# Tuning an antibody Fv against a bacterial DUF507 family protein

The target, a bacterial DUF507 family protein: MDSIKDIVLDIFRRYAYGAPEDIIDRIERTAGLELDAVTPENAEPFLEAVRVELSAVMEGWKATFVTGVLRQLINKRINV

The starting Fv, with heavy (HC) and light (LC) chains each numbered sequentially: VH: EVQLQQSGAELVRAGSSVKMSCKASGYTFTDYSMNWVKQRPGQGLEWIGYILPYNGDTKYNEKFKGKTTLTVDKSSSTAYMQLRSLTSEDSAVYFCARGFNRDNPRVLAYWGQGTTLTVSS VL: DISMTQGTSSLSARLGDRVTISCRASQDIEAFLNWYQQKPDGTVSLLIYYADLLNSGVPSRFSGSGSGTDYSLTISTLEQEDIATYFCQQVKPDTTTFGGGTKLEIK

Modelled complex:
């Protein structure tokens, strides 16, 4: 069972153009929570932070696309 | 369970118009795009366009502008497609298909059963 | 517009075979590509999204690969229920186009 961090790293290596660890650090700072603390209650604010930070390092339409992929995968993972 | 139930087969005269429906259930209708896809016999798939039920905004394949009007009725969770000035080239199966999520409206996660349209001269 | 070419319109294979279906884009589509299955009764379902991510409920014998302009769908061990036509689809902005389809039959 992959952790949320593993899911995010896998996707960022495929689609992100910057250093994945740096992007993750910015996302956690912007969202005010760590990847492993994502729950159904905070998933949408977290995904908005993802979209914002990805938009700083890639074209906006790609940032939206990658956020949508993460939305699907993260929501599947946190649905117990 | 997500379901898209399309209206029945249509036999219509060339030159007329037709309006077919796609009734959605099992999800929040206004949260997802509704796409329409054309398939002629023995041929591939052509994307017609989508509508966002939330606000009625549409995006069309340029090839289908002027031919097609997409609408929704939020109160009945039903999407509609109207085709005008019908010719034999419009004879096809037409699918409605729901988008994947808010960020990926053209990834077609759920499909209706299709509506067969036959245009007679 | 971005055109999508599936070079093989029809394939025959035996049960248990490894089957690969190809799809080529007219320009770099950066893995923004999906695969769909259309059963003989007309039923269409999403198999693979974003080149290689398996949609929920799809058997693990299906996989996707590729980058740039060249993409593939693979069925590791062909089963009877895999008789279908397979379509690729590119989803870059602002429109989307499908490949012509590959009809898979079992010998």
């Amino acid at each position: 069972m992959d952790s949320i961090k593993d899911i995010v790293l896998d996707i960022f290596r495929r689609y992100a153009y910057g250093a994945p660890e740096d992007i993750i650090d910015r996302i956690e700072r912007t969202a005010g929570l760590e990847l492993d603390a994502v729950t159904p209650e905070n998933a949408e604010p977290f995904l908005e932070a993802v979209r914002v930070e990805l938009s700083a390092v890639m074209e906006g339409w790609k940032a939206t696309f990658v956020t949508g992929v993460l939305r699907q995968l993260i929501n599947k993972r946190i649905n117990v | 369970e997500v379901q898209l139930q399309q209206s029945g087969a249509e036999l219509v005269r060339a030159g007329s118009s037709v309006k077919m429906s796609c009734k959605a259930s099992g999800y929040t209708f206004t949260d997802y795009s509704m796409n329409w896809v054309k398939q002629r016999p023995g041929q591939g798939l052509e994307w017609i366009g989508y509508i966002l039920p939330y606000n009625g905004d549409t995006k069309y394949n340029e090839k289908f502008k002027g031919k097609t009007t997409l609408t929704v009725d939020k109160s009945s969770s039903t999407a509609y497609m109207q085709l005008r000035s019908l010719t034999s080239e419009d004879s096809a199966v037409y699918f409605c298909a729901r988008g994947f999520n808010r960020d990926n409206p053209r990834v077609l996660a759920y499909w209706g059963q299709g509506t067969t349209l036959t245009v007679s001269s | 517009d971005i055109s999508m070419t599936q070079g093989t319109s029809s394939l025959s294979a035996r049960l248990g075979d490894r089957v690969t279906i190809s799809c080529r884009a007219s320009q770099d589509i950066e893995a923004f590509l999906n695969w769909y299955q259309q059963k003989p009764d007309g039923t269409v379902s999403l198999l693979i999204y974003y080149a290689d991510l398996l949609n929920s409920g799809v058997p693990s014998r299906f996989s996707g690969s590729g980058s740039g302009t060249d993409y593939s769908l693979t069925i590791s061990t062909l089963e009877q229920e895999d008789i279908a036509t397979y379509f690729c689809q590119q989803v870059k902005p602002d429109t989307t186009t499908f490949g012509g389809g590959t009809k898979l039959e079992i010998k």

Nothing here is measured in the lab; all structures and binding effects are computational predictions.

## 1. HC F100->W and LC V91->L

HC F100, in CDR-H3, rests on target Q72, and LC V91, in CDR-L3, rests on target F65. With both enlarged, predicted affinity stays about where it was, so the starting design remains the parent sequence. The tryptophan also reaches target V69, while the leucine keeps the same partner. Extra bulk seems tolerated here but unrewarded.

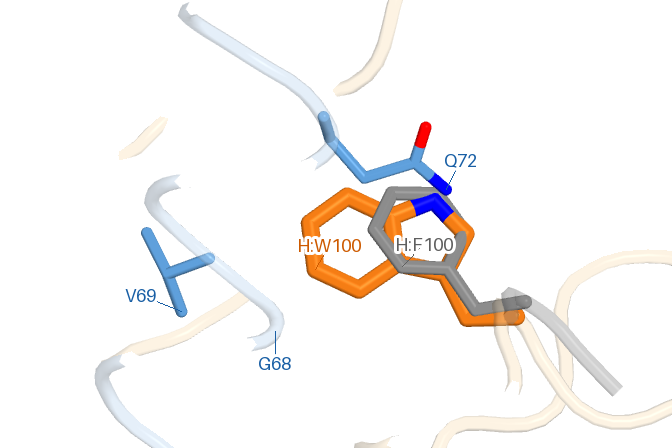
HC F100->W beside target G68, V69 and Q72, with the old side chain gray, the new one orange and target residues blue. Only one of the repeated predictions is pictured each time, with dashes for its possible hydrogen bonds; the text follows the consensus of the predictions, so the two can differ.

## 2. HC N101->Q and HC D103->E

In CDR-H3, HC N101 hydrogen-bonds to the backbone of target G68, while HC D103 lies against target T64 and G68 and forms a salt bridge with R71. The modelled interface after these swaps is plausibly more stable, and this mutant becomes the parent sequence.

HC Q101 now lies along target G68, R71 and Q72, moving its hydrogen bond to Q72. HC E103 keeps the salt bridge and adds target T67, while HC R102 stops pressing on the like-charged target R71. Each swap adds a methylene to the same polar group, so longer reach may help, though neither is tested alone.

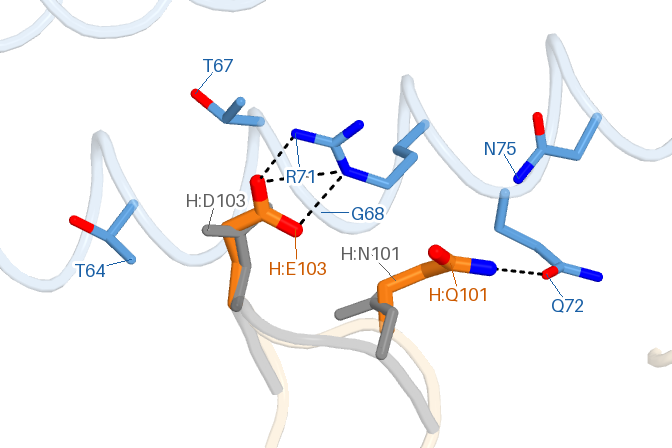
HC N101->Q and HC D103->E with target T64, T67, G68, R71 and Q72.

## 3. HC Q101->H and LC P93->L

HC Q101 holds the contacts just described, and LC P93, in CDR-L3, sits against target W61. Computed for this mutant: much weaker binding, so it is dropped. No reliable bound arrangement emerges. Histidine may lack glutamine's flexible reach, or losing proline may loosen the loop.

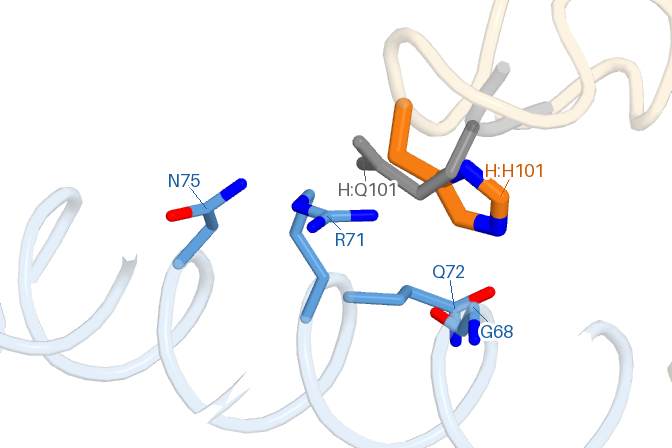
HC Q101->H near target G68, R71, Q72 and N75.

## 4. HC Y54->E and LC K92->S

HC Y54, in CDR-H2, has no consistent target contact, while LC K92, in CDR-L3, leans on target W61. The prediction flags a possible affinity gain, and both swaps enter the parent sequence.

HC E54 still has no steady partner, and LC S92 only grazes target W61. Elsewhere, HC E103 gains packing against target R71, and LC Y50 against target I11. The local contacts do not explain the gain, although a more negative binder might suit this site's many basic residues.

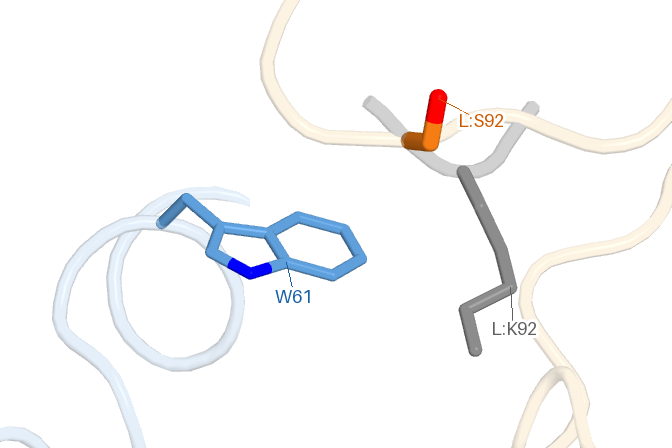
LC K92->S next to target W61.

## 5. LC L53->F and LC S56->D

Both CDR-L2 residues make only glancing contacts, LC L53 with target I11, R14, V69 and L73, and LC S56 with target Q72 and K76. With these swaps, the modelled complex seems about as tightly bound, and the parent sequence stays.

The phenylalanine settles onto target I11, V69 and L73, and the aspartate forms a salt bridge with target K76. LC Y50 gains target V66, but HC E103 loses its packing on target R71. Attractive new contacts need not add up to a gain.

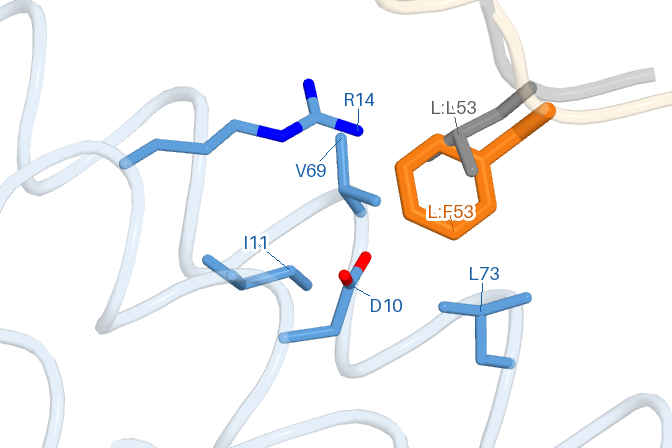
LC L53->F among target I11, R14, V69 and L73.

## 6. HC N104->G and LC F32->W

HC N104, in CDR-H3, touches target F65 and G68 and hydrogen-bonds to the F65 backbone. LC F32, in CDR-L1, nestles among target Y15, W61, K62 and F65. With these swaps, predicted affinity falls sharply, and the mutant is set aside. Its placement on the target is uncertain. Glycine may make CDR-H3 too flexible, or tryptophan may crowd the aromatic cluster.

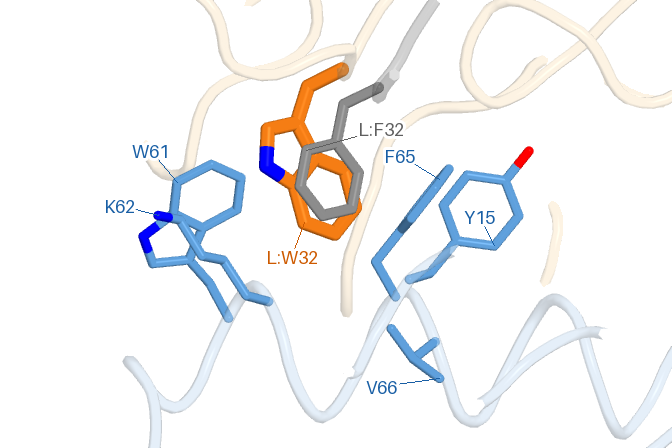
LC F32->W with target Y15, W61, K62, F65 and V66.

## 7. LC F32->I and LC S56->D

LC F32 sits in that aromatic cluster, and LC S56 brushes target Q72 and K76. The modelled interface after these swaps is plausibly far less stable, so neither is kept.

The binder shifts, and the isoleucine holds only target W61 and F65. The aspartate touches target K76 without a salt bridge, and HC Q101 loses its packing on target R71 and Q72. Since LC S56->D was tolerated in mutant 5, the missing ring is the likelier cause.

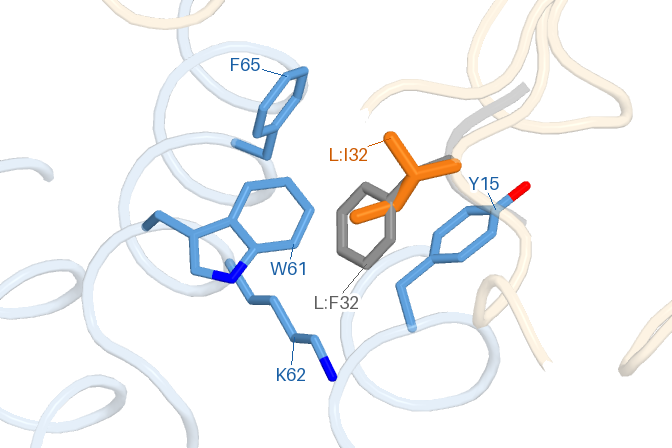
LC F32->I with target Y15, W61, K62 and F65.

## 8. HC E103->D and LC F32->D

HC E103 lies along target T64, T67 and G68 and pairs with R71, while LC F32 occupies the aromatic cluster. Computed for this mutant: far weaker binding, and the parent sequence is unchanged. The model finds no convincing docking. The starting design accommodated HC D103, so suspicion falls mainly on placing a charge in LC F32's largely nonpolar surroundings.

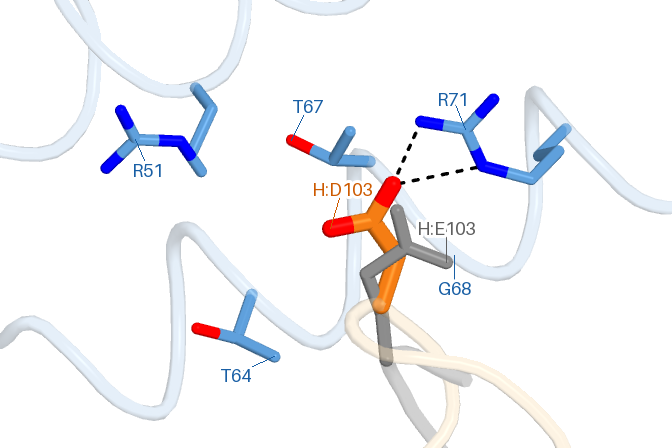
HC E103->D near target T64, T67, G68 and R71.

## 9. LC Y49->I and LC D52->R

LC Y49, a framework residue beside CDR-L2, lies on target V69 and Q72. LC D52, within that loop, forms a salt bridge with target R14. The prediction flags a possible large affinity gain, and this mutant becomes the parent sequence.

The binder repositions. LC R52 pairs with target D2, and LC I49 only skims target V69 and I78. HC F100 gains target I78, and HC Q101 hydrogen-bonds to the target G68 backbone. Some CDR-H3 packing on target T67 and R71 is lost. HC R102 moves clear of target R71, though HC R98 approaches the like-charged target R77.

The smaller side chain and reversed charge may together permit a better fit against the target's C-terminal tail, but their shares cannot be separated.

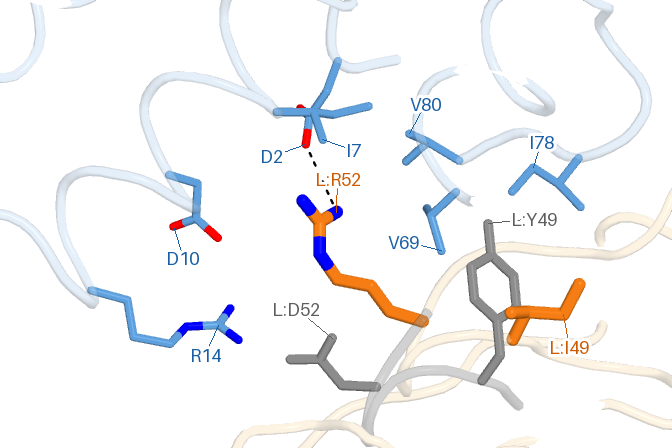
LC Y49->I and LC D52->R with target D2, R14, V69, I78 and V80.

## 10. HC E103->Y and LC S92->V

HC E103 touches target T64 and G68 and pairs with R71, while LC S92 scarcely meets target W61. With these swaps, the modelled complex seems more loosely bound, and the mutant is discarded.

The valine does pack against target W61, but the tyrosine retains only target T64. HC Q101 also loses its hydrogen bond to target G68. The added nonpolar contact probably cannot repay the lost salt bridge and hydrogen bond.

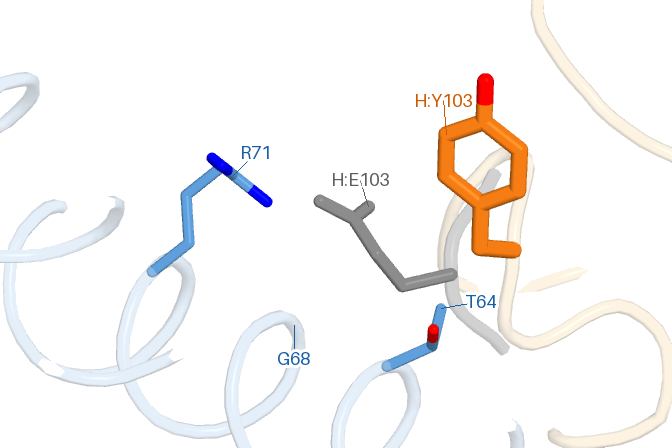
HC E103->Y beside target T64, G68 and R71.

## 11. LC E30->F and LC F32->V

In CDR-L1, LC E30 pairs with target K62, rests on target Y15, and hydrogen-bonds to Y15 and, through backbone, to target R14. LC F32 now contacts target W61, K62, F65 and V66. With these swaps, predicted affinity drops steeply, so the parent sequence stands. No dependable binding geometry appears. Removing a polar anchor and shrinking the neighboring ring could each be responsible.

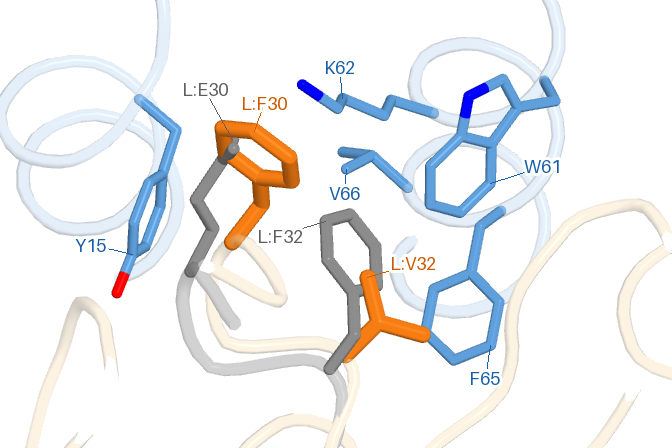
LC E30->F and LC F32->V with target Y15, W61, K62, F65 and V66.

## 12. LC N34->Q and LC S56->M

LC N34, in CDR-L1, grazes target F65. LC S56 now rests on target R77, with a hydrogen bond between their backbones. The modelled interface after these swaps is plausibly as stable as before, and they are not carried forward. Both new residues repeat the old contacts, which makes sense for a marginal touch and a bond that needs no side chain.

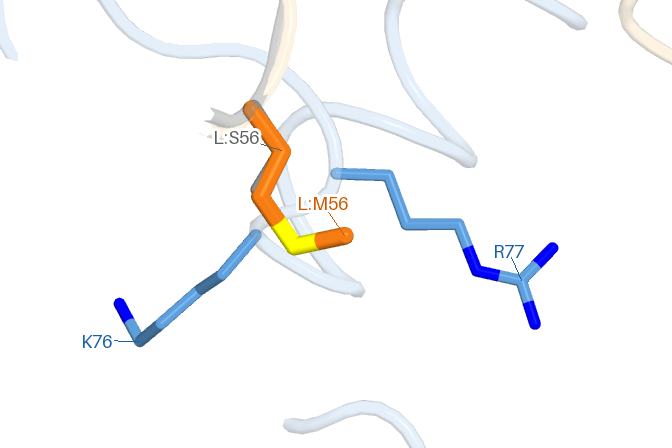
LC S56->M beside target K76 and R77.

## 13. HC N104->S and LC F32->W

Both old residues touch target F65, and LC F32 also meets target W61, K62 and V66. Computed for this mutant: much weaker binding, so it is not kept. As in mutant 6, there is no trustworthy placement. Tryptophan may be too large, but both mutants also replace HC N104, leaving the cause open.

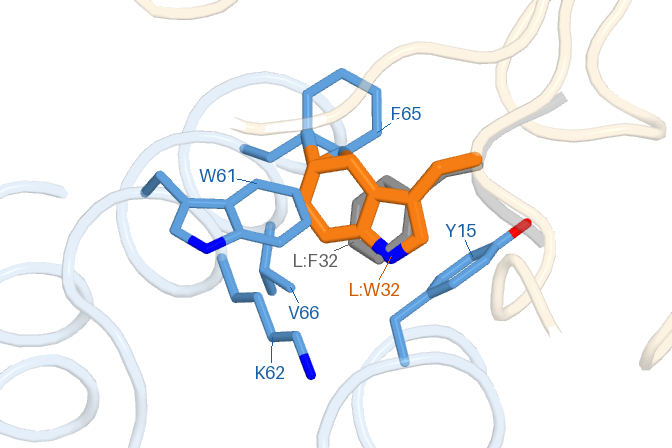
LC F32->W among target Y15, W61, K62, F65 and V66.

## 14. LC F32->M and LC L54->Y

LC F32 spans target W61, K62, F65 and V66, while LC L54, in CDR-L2, shares a backbone hydrogen bond with target N79. The prediction flags a possible large affinity loss, and the parent sequence is retained.

The tyrosine keeps that bond and adds packing on target N79 and V80. The methionine loses target W61 and V66, and LC R52 comes near the like-charged target R14. A flexible nonpolar chain seems a poor substitute for a flat ring, although the tyrosine could contribute.

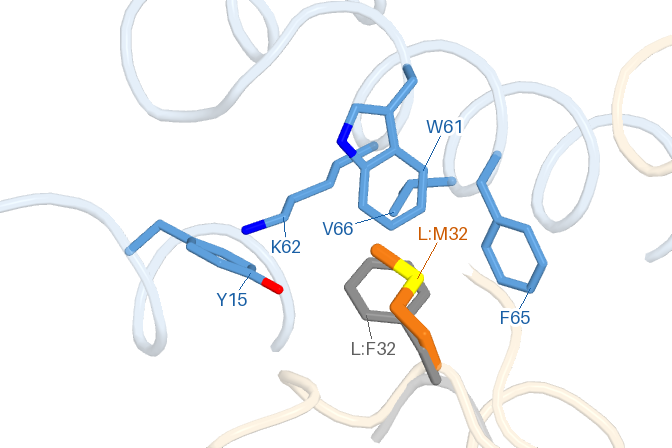
LC F32->M with target Y15, W61, K62, F65 and V66.

## 15. HC N104->D and LC F32->A

HC N104 and LC F32 both bear on target F65, the latter also on its neighbors. With these swaps, the modelled complex seems far more loosely bound, and the mutant is dropped. Its docking is too uncertain to read contacts from. Alanine probably leaves a cavity, while aspartate would bring charge beside a nonpolar ring.

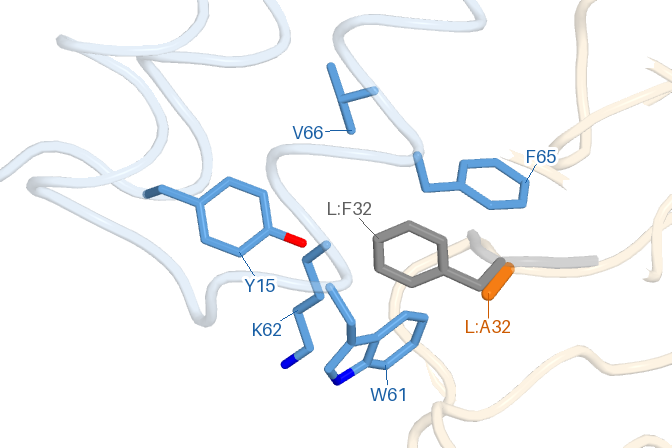
LC F32->A laid onto the parent sequence's pose, with target Y15, W61, K62, F65 and V66.

## 16. HC Y110->E and LC F32->H

HC Y110, in CDR-H3, just brushes target R77, and LC F32 holds its usual place. With these swaps, predicted affinity falls a long way, so neither is adopted.

The glutamate finds no steady partner, and the histidine keeps only target W61 and F65. LC E30 lets go of target Y15, and LC Y50 of target V66. HC R102 pairs with target E44 but again nears target R71. A smaller, more polar ring may support the CDR-L1 contacts poorly, though the HC swap may matter too.

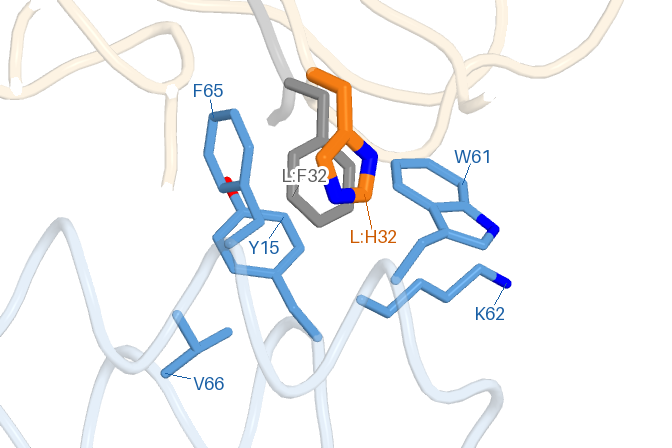
LC F32->H with target Y15, W61, K62, F65 and V66.

## 17. HC Y110->T and LC Y50->W

HC Y110 lightly touches target R77, while LC Y50, in CDR-L2, covers target I11, F65, V66 and V69. The modelled interface after these swaps is plausibly much less stable, and the parent sequence stays.

The threonine makes no lasting contact. The tryptophan keeps the old partners and adds target Y15, while LC E30 loses its packing and hydrogen bond there. The larger ring may displace it. However, mutant 16 loses the same contacts and also replaces HC Y110, which might therefore support the binder's own structure.

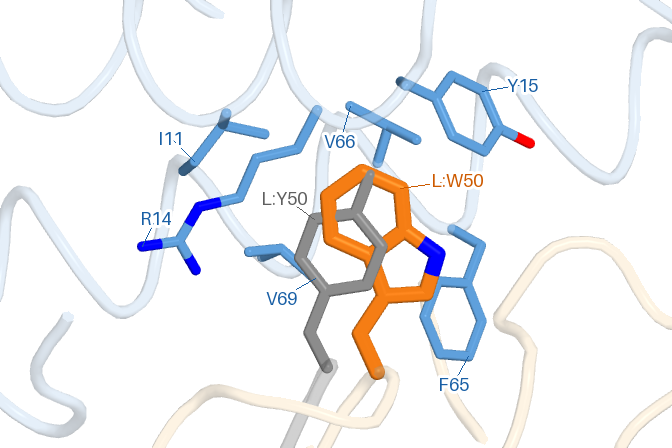
LC Y50->W among target I11, R14, Y15, F65, V66 and V69.

## The resulting design

Mutant 9 is the best overall, with a confidently modelled interface and much stronger predicted binding than the start. It carries HC Y54->E, HC N101->Q, HC D103->E, LC Y49->I, LC D52->R and LC K92->S.

Its sequence: VH: EVQLQQSGAELVRAGSSVKMSCKASGYTFTDYSMNWVKQRPGQGLEWIGYILPENGDTKYNEKFKGKTTLTVDKSSSTAYMQLRSLTSEDSAVYFCARGFQRENPRVLAYWGQGTTLTVSS VL: DISMTQGTSSLSARLGDRVTISCRASQDIEAFLNWYQQKPDGTVSLLIIYARLLNSGVPSRFSGSGSGTDYSLTISTLEQEDIATYFCQQVSPDTTTFGGGTKLEIK

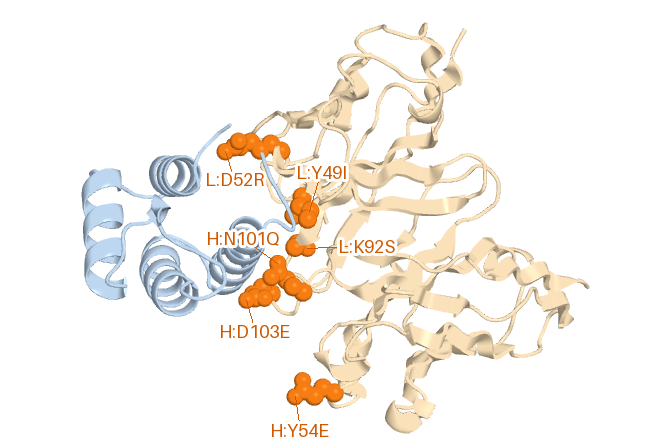
The whole final complex, with the target pale blue, the binder pale orange and side chains that differ from the start as orange spheres.

## What this target wants from a binder

The predictions favor nonpolar cover for the helical patch around target W61, F65, V66 and V69. LC F32 and LC Y50 supply the rings, supported by LC V91, LC P93, HC N104 and HC V107. Phenylalanine at LC 32 is the clearest preference: every mutant replacing it is predicted to bind far worse, although each carries a second swap.

Around that patch, they favor polar side chains with enough reach: HC Q101 at target G68 and Q72, HC E103 at target R71, and LC E30 at target K62 and Y15. They also favor the smaller LC I49 together with the positive LC R52, which reaches target D2. In that arrangement, HC F100 and LC L53 meet target I78, and the backbones of LC L54 and LC S56 bond to the target's tail. LC S92 and HC E54 are favored as a pair, for unclear reasons.

The predictions argue against resizing or charging LC 32 and against giving up the acids at HC 103 and LC 30. They suggest caution at HC N104, HC Y110 and LC Y50, whose roles are never isolated. Adding bulk just to gain contacts brings no predicted benefit in these mutants.